A nanobody against a Bacillus DUF3846 domain

A surface that sets hydrophobic side chains beside acidic loops poses a double problem: a binder has to cover nonpolar groups without stranding charged ones away from water. The target here, a DUF3846 domain-containing protein from the Bacillus cereus group, presented such a surface to a nanobody. All structures and binding outcomes below were predicted by computation, and none came from an experiment.

Target sequence: MVLMSDTINVLHLEVEKEFIEKEVAKTDLHTLVGGDLKANNLTDTIVLWSNLNAAVLDLRPNVALVSQGNIYEYVRGNIFFTSVDEESGAAKSISEEEIEWILSKYKMTLNVNDTIAKTLVLN

Starting nanobody sequence: QVQLQESGGGLVQAGGSLRLSCAASGSTGSIVTMDWDRQAPGKQRELVATIFPSGRTNYADSVKGRFTISRDNAKNTVYLQMNSLKPEDTAVYYCNAKAFRGSTDASDYWGQGTQVTVSS

Predicted structure:
Amino acid sequence: MVLMSDTINVLHLEVEKEFIEKEVAKTDLHTLVGGDLKANNLTDTIVLWSNLNAAVLDLRPNVALVSQGNIYEYVRGNIFFTSVDEESGAAKSISEEEIEWILSKYKMTLNVNDTIAKTLVLN
Amino acid sequence: QVQLQESGGGLVQAGGSLRLSCAASGSTGSIVTMDWDRQAPGKQRELVATIFPSGRTNYADSVKGRFTISRDNAKNTVYLQMNSLKPEDTAVYYCNAKAFRGSTDASDYWGQGTQVTVSS
Repeated sequence: MVLMSDTINVLHLEVEKEFIEKEVAKTDLHTLVGGDLKANNLTDTIVLWSNLNAAVLDLRPNVALVSQGNIYEYVRGNIFFTSVDEESGAAKSISEEEIEWILSKYKMTLNVNDTIAKTLVLN
Repeated sequence: QVQLQESGGGLVQAGGSLRLSCAASGSTGSIVTMDWDRQAPGKQRELVATIFPSGRTNYADSVKGRFTISRDNAKNTVYLQMNSLKPEDTAVYYCNAKAFRGSTDASDYWGQGTQVTVSS
């Protein structure tokens, strides 16, 4: 019996690597970050997903989130981005427009304790 | 887990105003949207107002221009300002949050509700 899994397209970013689109079964998304998922709502439709236990696991910094000229969060470990259905709250495939939005927010890199993190300047 | 506590309901004469509050506690960083719903006796629960992460709002046609949803992020609290109240606004008002719980599919969390009664 062949089981059909729902897959979605995500934008994935591993520590010190480049953004890459990836098609992943929804049941496997947690493997992209190596554990339980933490959400950061970047817009009404874009969610950044990271490891919920990143600090306890001492994962390396990956992304600095910037608002109004200040870094308000260092996101650690491998991450991915999805869209979200506004009505249901369910994650869904990231769209091409949403990917372009994310890439437009990437402005520079930072050296954080010998790890090269990317900055996303959200506003 | 997210916990929601409504307050501010009561009895008011038609034409009056009330302000409802919904305080969220627990894992509030995972909240996607917050809604106010209402349920009158013998009727289905209906969506009244929604507030999105950006602060964008949406309203049922029956309340547009009379009700305003707003949020204070520092207090993790959402408000429903209800003006020009009518007897047909009488219902139990519920706060809802859609929030992620360890997966990419959000779950609904509900408060216990607060009664609003509008007398003619």

Residues are numbered sequentially along each chain, without an antibody numbering scheme. Of the nanobody's binding loops, CDR1 began near target Asn41, CDR2 faced target Asp44 and Glu86, and CDR3 lay across target Trp49 and its neighbours. Each mutant carried one swap and was compared with the best design so far.

The first mutant changed binder Gly102 to Phe in CDR3, where the glycine had only grazed target Leu37. Computed binding went down. The mutant could not be placed reliably on the target, so its contacts offered no explanation. The loop may have needed glycine's flexibility or lacked room for a ring.

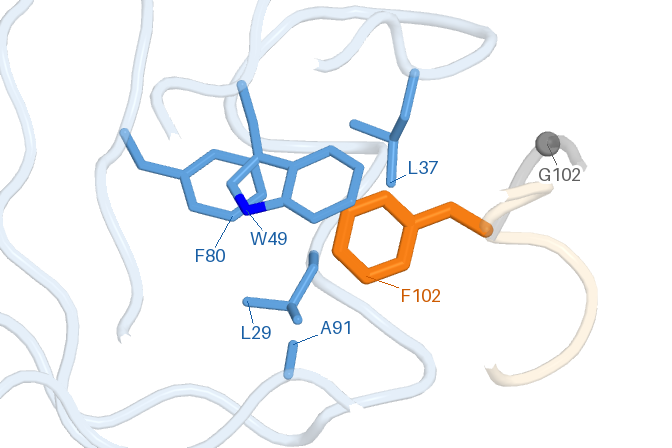
Gly102 to Phe, overlaid on the earlier pose near target Leu37 and Trp49, with the old side chain gray, the new one orange and target residues blue. These views use one predicted model apiece and draw its polar contacts as dashes; a bond that most other predictions lack is treated as absent in the text.

Next door, binder Ser103, in light contact with target Leu37 and Trp49, became Pro. This was predicted to destabilize the complex severely. No dependable binding geometry emerged. Proline restricts the backbone and removes its amide hydrogen, either of which could have disturbed CDR3.

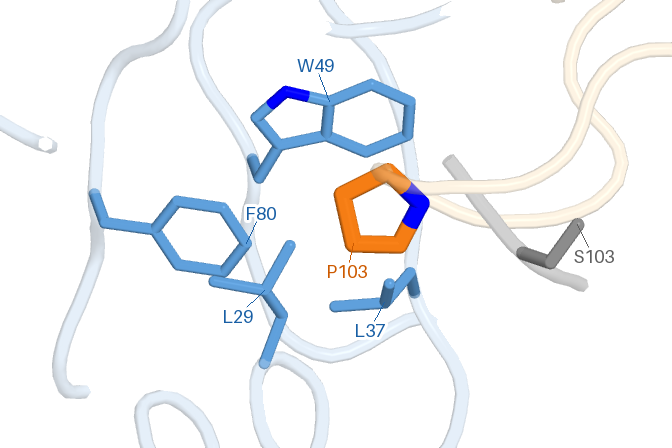
Ser103 to Pro, overlaid on the earlier pose near target Leu37 and Trp49.

Binder Thr104 to Val altered a CDR3 residue that rested against target Leu29, Trp49 and Ala91 and shared a backbone hydrogen bond with Ala91. The swap was predicted to improve binding greatly, and it was carried forward. Valine lost that hydrogen bond but kept those neighbours and also reached target Lys26 and Phe80. Binder Asp105 gained contact with target Ala90 and a hydrogen bond to the Ala91 backbone. Valine is shaped like threonine with a methyl in place of the hydroxyl, so it probably filled this hydrophobic patch without the cost of burying a polar group.

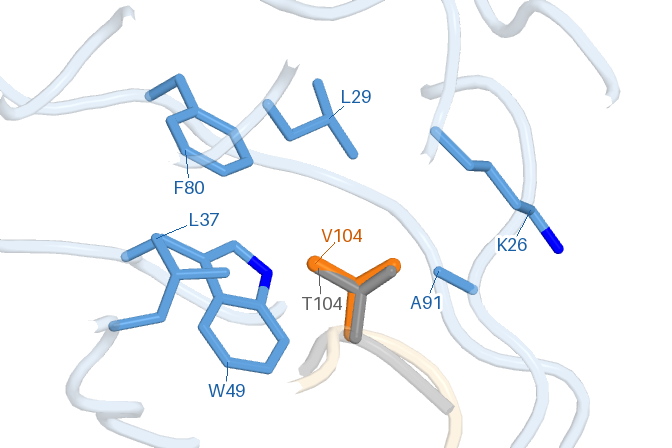
Thr104 to Val among target Lys26, Leu29, Trp49, Phe80 and Ala91.

Binder Phe100, also in CDR3, covered target Ala39, Val47 and Trp49 and was swapped for Asp. Computed binding fell steeply. The mutant's position on the target was uncertain, but a short, charged side chain seemed a poor replacement for a broad ring on a nonpolar surface.

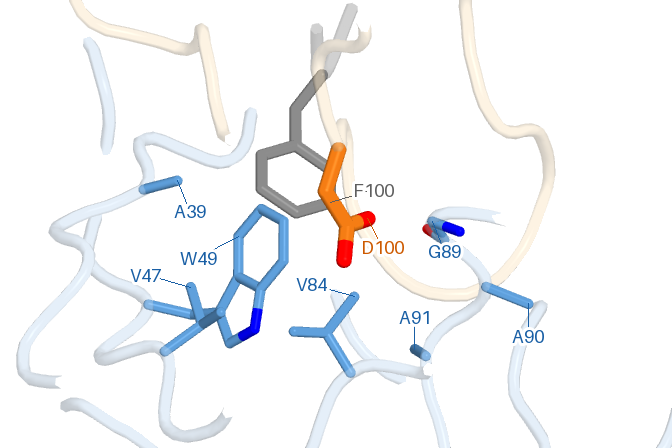
Phe100 to Asp, overlaid on the earlier pose near target Ala39, Val47 and Trp49.

In CDR1, binder Thr33 had no lasting contact with the target and was changed to Arg. This was predicted to stabilize the complex, and Arg33 joined Val104 in the best design so far. The arginine formed a salt bridge with target Glu87 and a hydrogen bond to the Glu86 backbone. Binder Val32 also met target Val84, while binder Pro53 left target Asn41. A long, positive side chain apparently reached an acidic loop that threonine could not.

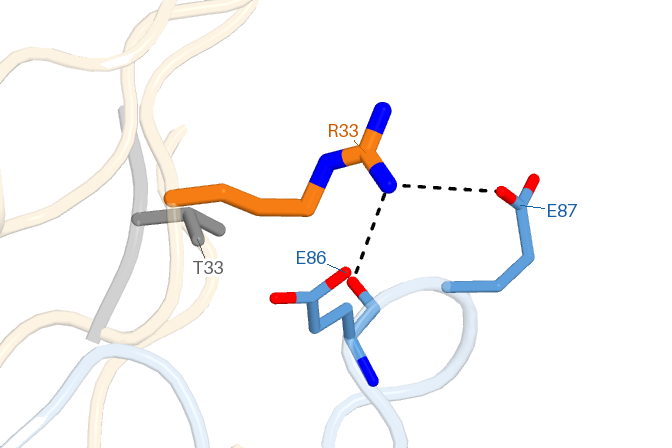
Thr33 to Arg beside target Glu86 and Glu87.

Binder Phe52 to Arg replaced a CDR2 ring that lay against target Asp44 and Glu86. The swap was expected to hurt badly. Yet the arginine still touched Asp44 and formed salt bridges with Glu86 and Glu87, and binder Val104 gained a backbone hydrogen bond to target Ala91. These contacts did not explain the result. Perhaps the ring's shape mattered more than charge pairing, especially with binder Arg33 and Arg56 already serving the same acids.

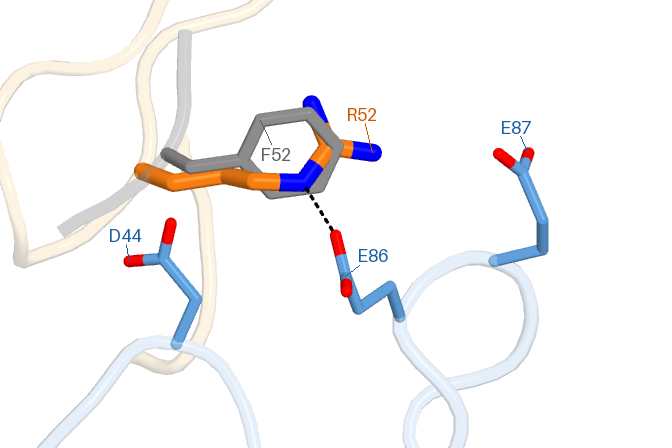
Phe52 to Arg near target Asp44, Glu86 and Glu87.

Binder Arg33 to Glu reversed the charge of the residue that engaged target Glu87 and the Glu86 backbone. Computed binding dropped sharply, and the model gave no trustworthy placement. Repulsion from the target's glutamates was the likely cause, consistent with the predicted preference for arginine over threonine here.

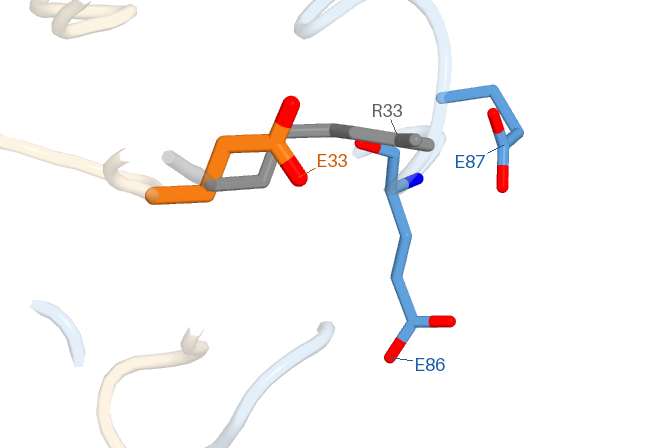
Arg33 to Glu beside target Glu86 and Glu87.

Binder Ser54 in CDR2 hydrogen-bonded to target Asp44 through both its backbone and its side chain. Changing it to Ala was predicted to impair binding severely. Alanine kept the backbone bond and touched target Thr43, but had no hydroxyl to offer Asp44. Contacts shifted elsewhere too: binder Gly29 and Pro53 engaged target Asn41, and binder Val104 gained its backbone bond to target Ala91 but lost Phe80, while binder Lys98 lost target Glu87. The hydroxyl probably helped hold the whole interface in register.

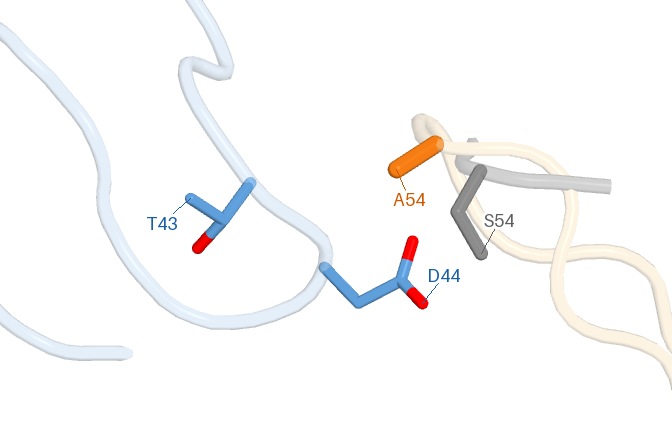
Ser54 to Ala next to target Thr43 and Asp44.

Another mutant changed binder Phe52 to Glu, again at the ring lying against target Asp44 and Glu86. It was predicted to destabilize the complex greatly, and its binding geometry was unresolved. Repulsion between acids may have contributed, but since arginine had also fared poorly, loss of the flat, uncharged ring was the likelier common cause.

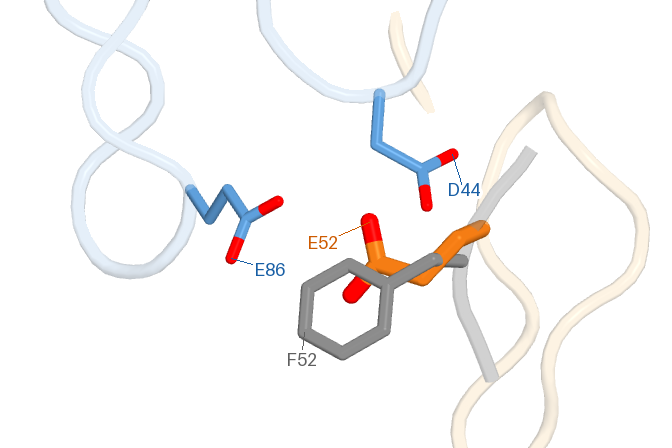
Phe52 to Glu near target Asp44 and Glu86.

Binder Val104, nestled among target Leu29, Trp49, Phe80 and Ala91, was swapped for Glu. Computed binding went far down. Glutamate kept Leu29 and made a backbone hydrogen bond with Ala91, but gave up Trp49 and Phe80, and binder Val32 lost target Val84. Like the threonine before it, the glutamate suggested that this backbone bond was worth less than a nonpolar side chain fitting the patch.

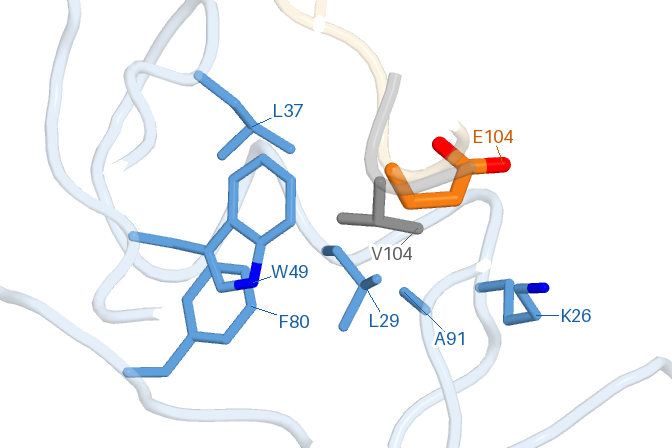
Val104 to Glu among target Leu29, Trp49, Phe80 and Ala91.

Binder Ser30 in CDR1 was hydrogen-bonded to the backbone of target Ala39, and it became Arg. A large loss of binding was predicted. Arginine touched Ala39 without the hydrogen bond, and neighbouring binder Ile31 lost its backbone bond to target Asn41. The bulkier side chain probably disturbed the close approach of CDR1 to this strand.

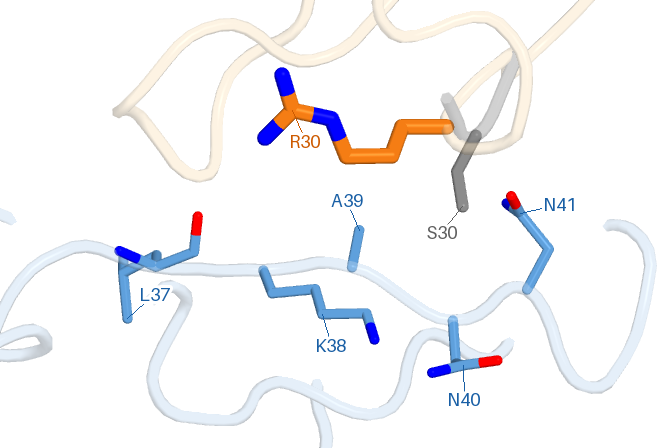
Ser30 to Arg along target Ala39, Asn40 and Asn41.

Binder Val32 to Lys changed a CDR1 residue in contact with target Val84 and Gly89. This swap was expected to hurt. Lysine kept Val84, lost Gly89 and hydrogen-bonded to the backbone of target Asp44, while binder Pro53 regained target Asn41. It formed no salt bridge despite the nearby acids, so it may have paid for partly burying a charge where compact valine had fitted.

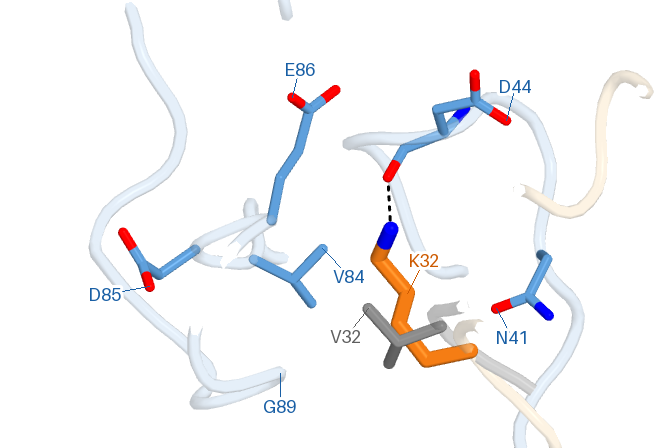
Val32 to Lys near target Asp44, Val84 and Gly89.

Binder Thr28, a CDR1 residue with no persistent target contact, was changed to Ile. Computed binding went up, and Ile28 was kept alongside Arg33 and Val104. Isoleucine made no stable contact either, although binder Val32 now touched target Glu86 and binder Pro53 touched target Asn41. Direct contacts could not account for the gain, which may have come from a change in how the loop sat.

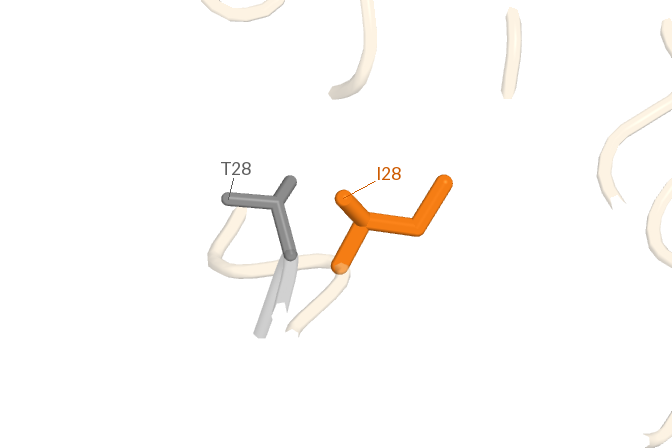
Thr28 to Ile, with no target residue close enough to be drawn.

Binder Phe100 now spanned target Ala39, Val47, Trp49 and Val84, and it was swapped for Ile. The change was predicted to impair binding greatly. Isoleucine reached only Ala39 and Trp49, while binder Val104 lost target Phe80 and binder Val32 lost target Glu86. Taken with the aspartate mutant, this suggested that the position needed the breadth of the ring as well as its nonpolar character.

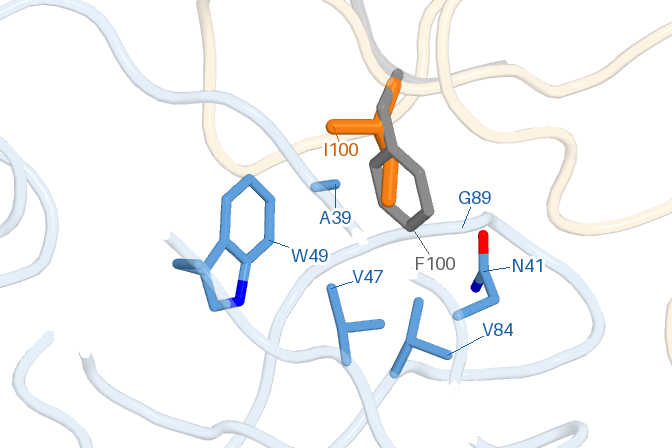
Phe100 to Ile near target Ala39, Val47, Trp49 and Val84.

Binder Arg56 to Met altered the CDR2 residue that formed salt bridges with target Asp44 and Glu86. Predicted binding declined. Methionine only brushed Asp44. Because it is also long and flexible, the missing positive charge was the most plausible reason.

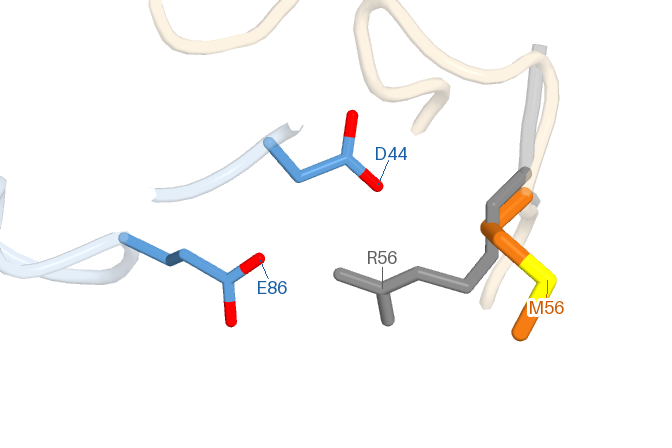
Arg56 to Met beside target Asp44 and Glu86.

Binder Ser30 to Arg was tried again, now with Ile28 present and with the serine both touching target Ala39 and hydrogen-bonding to its backbone. Once more the swap was predicted to destabilize the complex greatly. This time arginine kept those interactions and added a hydrogen bond to target Asn40, but binder Val32 lost target Glu86 and Gly89. A lost bond to Ala39 therefore could not explain both results. In each case a nearby CDR1 residue lost contact, which pointed to bulk displacing the loop.

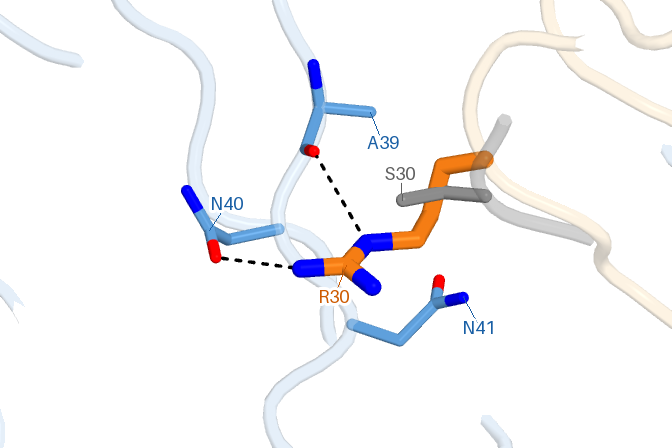
Ser30 to Arg beside target Ala39, Asn40 and Asn41.

The best design overall combined Thr28 to Ile, Thr33 to Arg and Thr104 to Val. It was predicted to bind far better than the starting nanobody, and its interface was modelled with confidence.

Final nanobody sequence: QVQLQESGGGLVQAGGSLRLSCAASGSIGSIVRMDWDRQAPGKQRELVATIFPSGRTNYADSVKGRFTISRDNAKNTVYLQMNSLKPEDTAVYYCNAKAFRGSVDASDYWGQGTQVTVSS

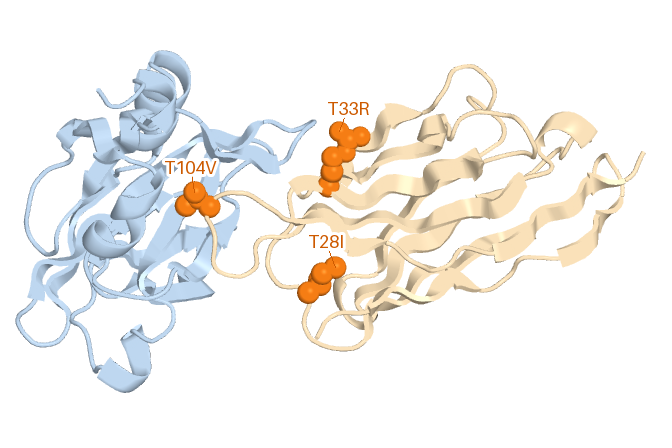
The final complex, with the target pale blue, the binder pale orange and the side chains that differ from the start as orange spheres.

On the target's hydrophobic surface, the predictions favored an aromatic ring at binder position 100, over target Ala39, Val47, Trp49 and Val84, and a compact nonpolar side chain at binder 104, against target Leu29, Trp49 and Phe80. At the acidic loops they favored arginines at binder 33 and 56, facing target Glu87, Glu86 and Asp44, with phenylalanine at binder 52 and a serine hydroxyl at binder 54. In CDR1 they preferred small Ser30, nonpolar Val32 and, for unclear reasons, Ile28. Binder Asp105 also paired with target Lys26, though no swap tested it.

The predictions argued against acids at binder 33, 52, 100 and 104, and against replacing Gly102 with a bulky ring or Ser103 with proline. They also argued against adding positive charge indiscriminately: even on this acidic site, it lowered computed binding at binder 30, 32 and 52, where the size and shape of the side chain appeared to matter more.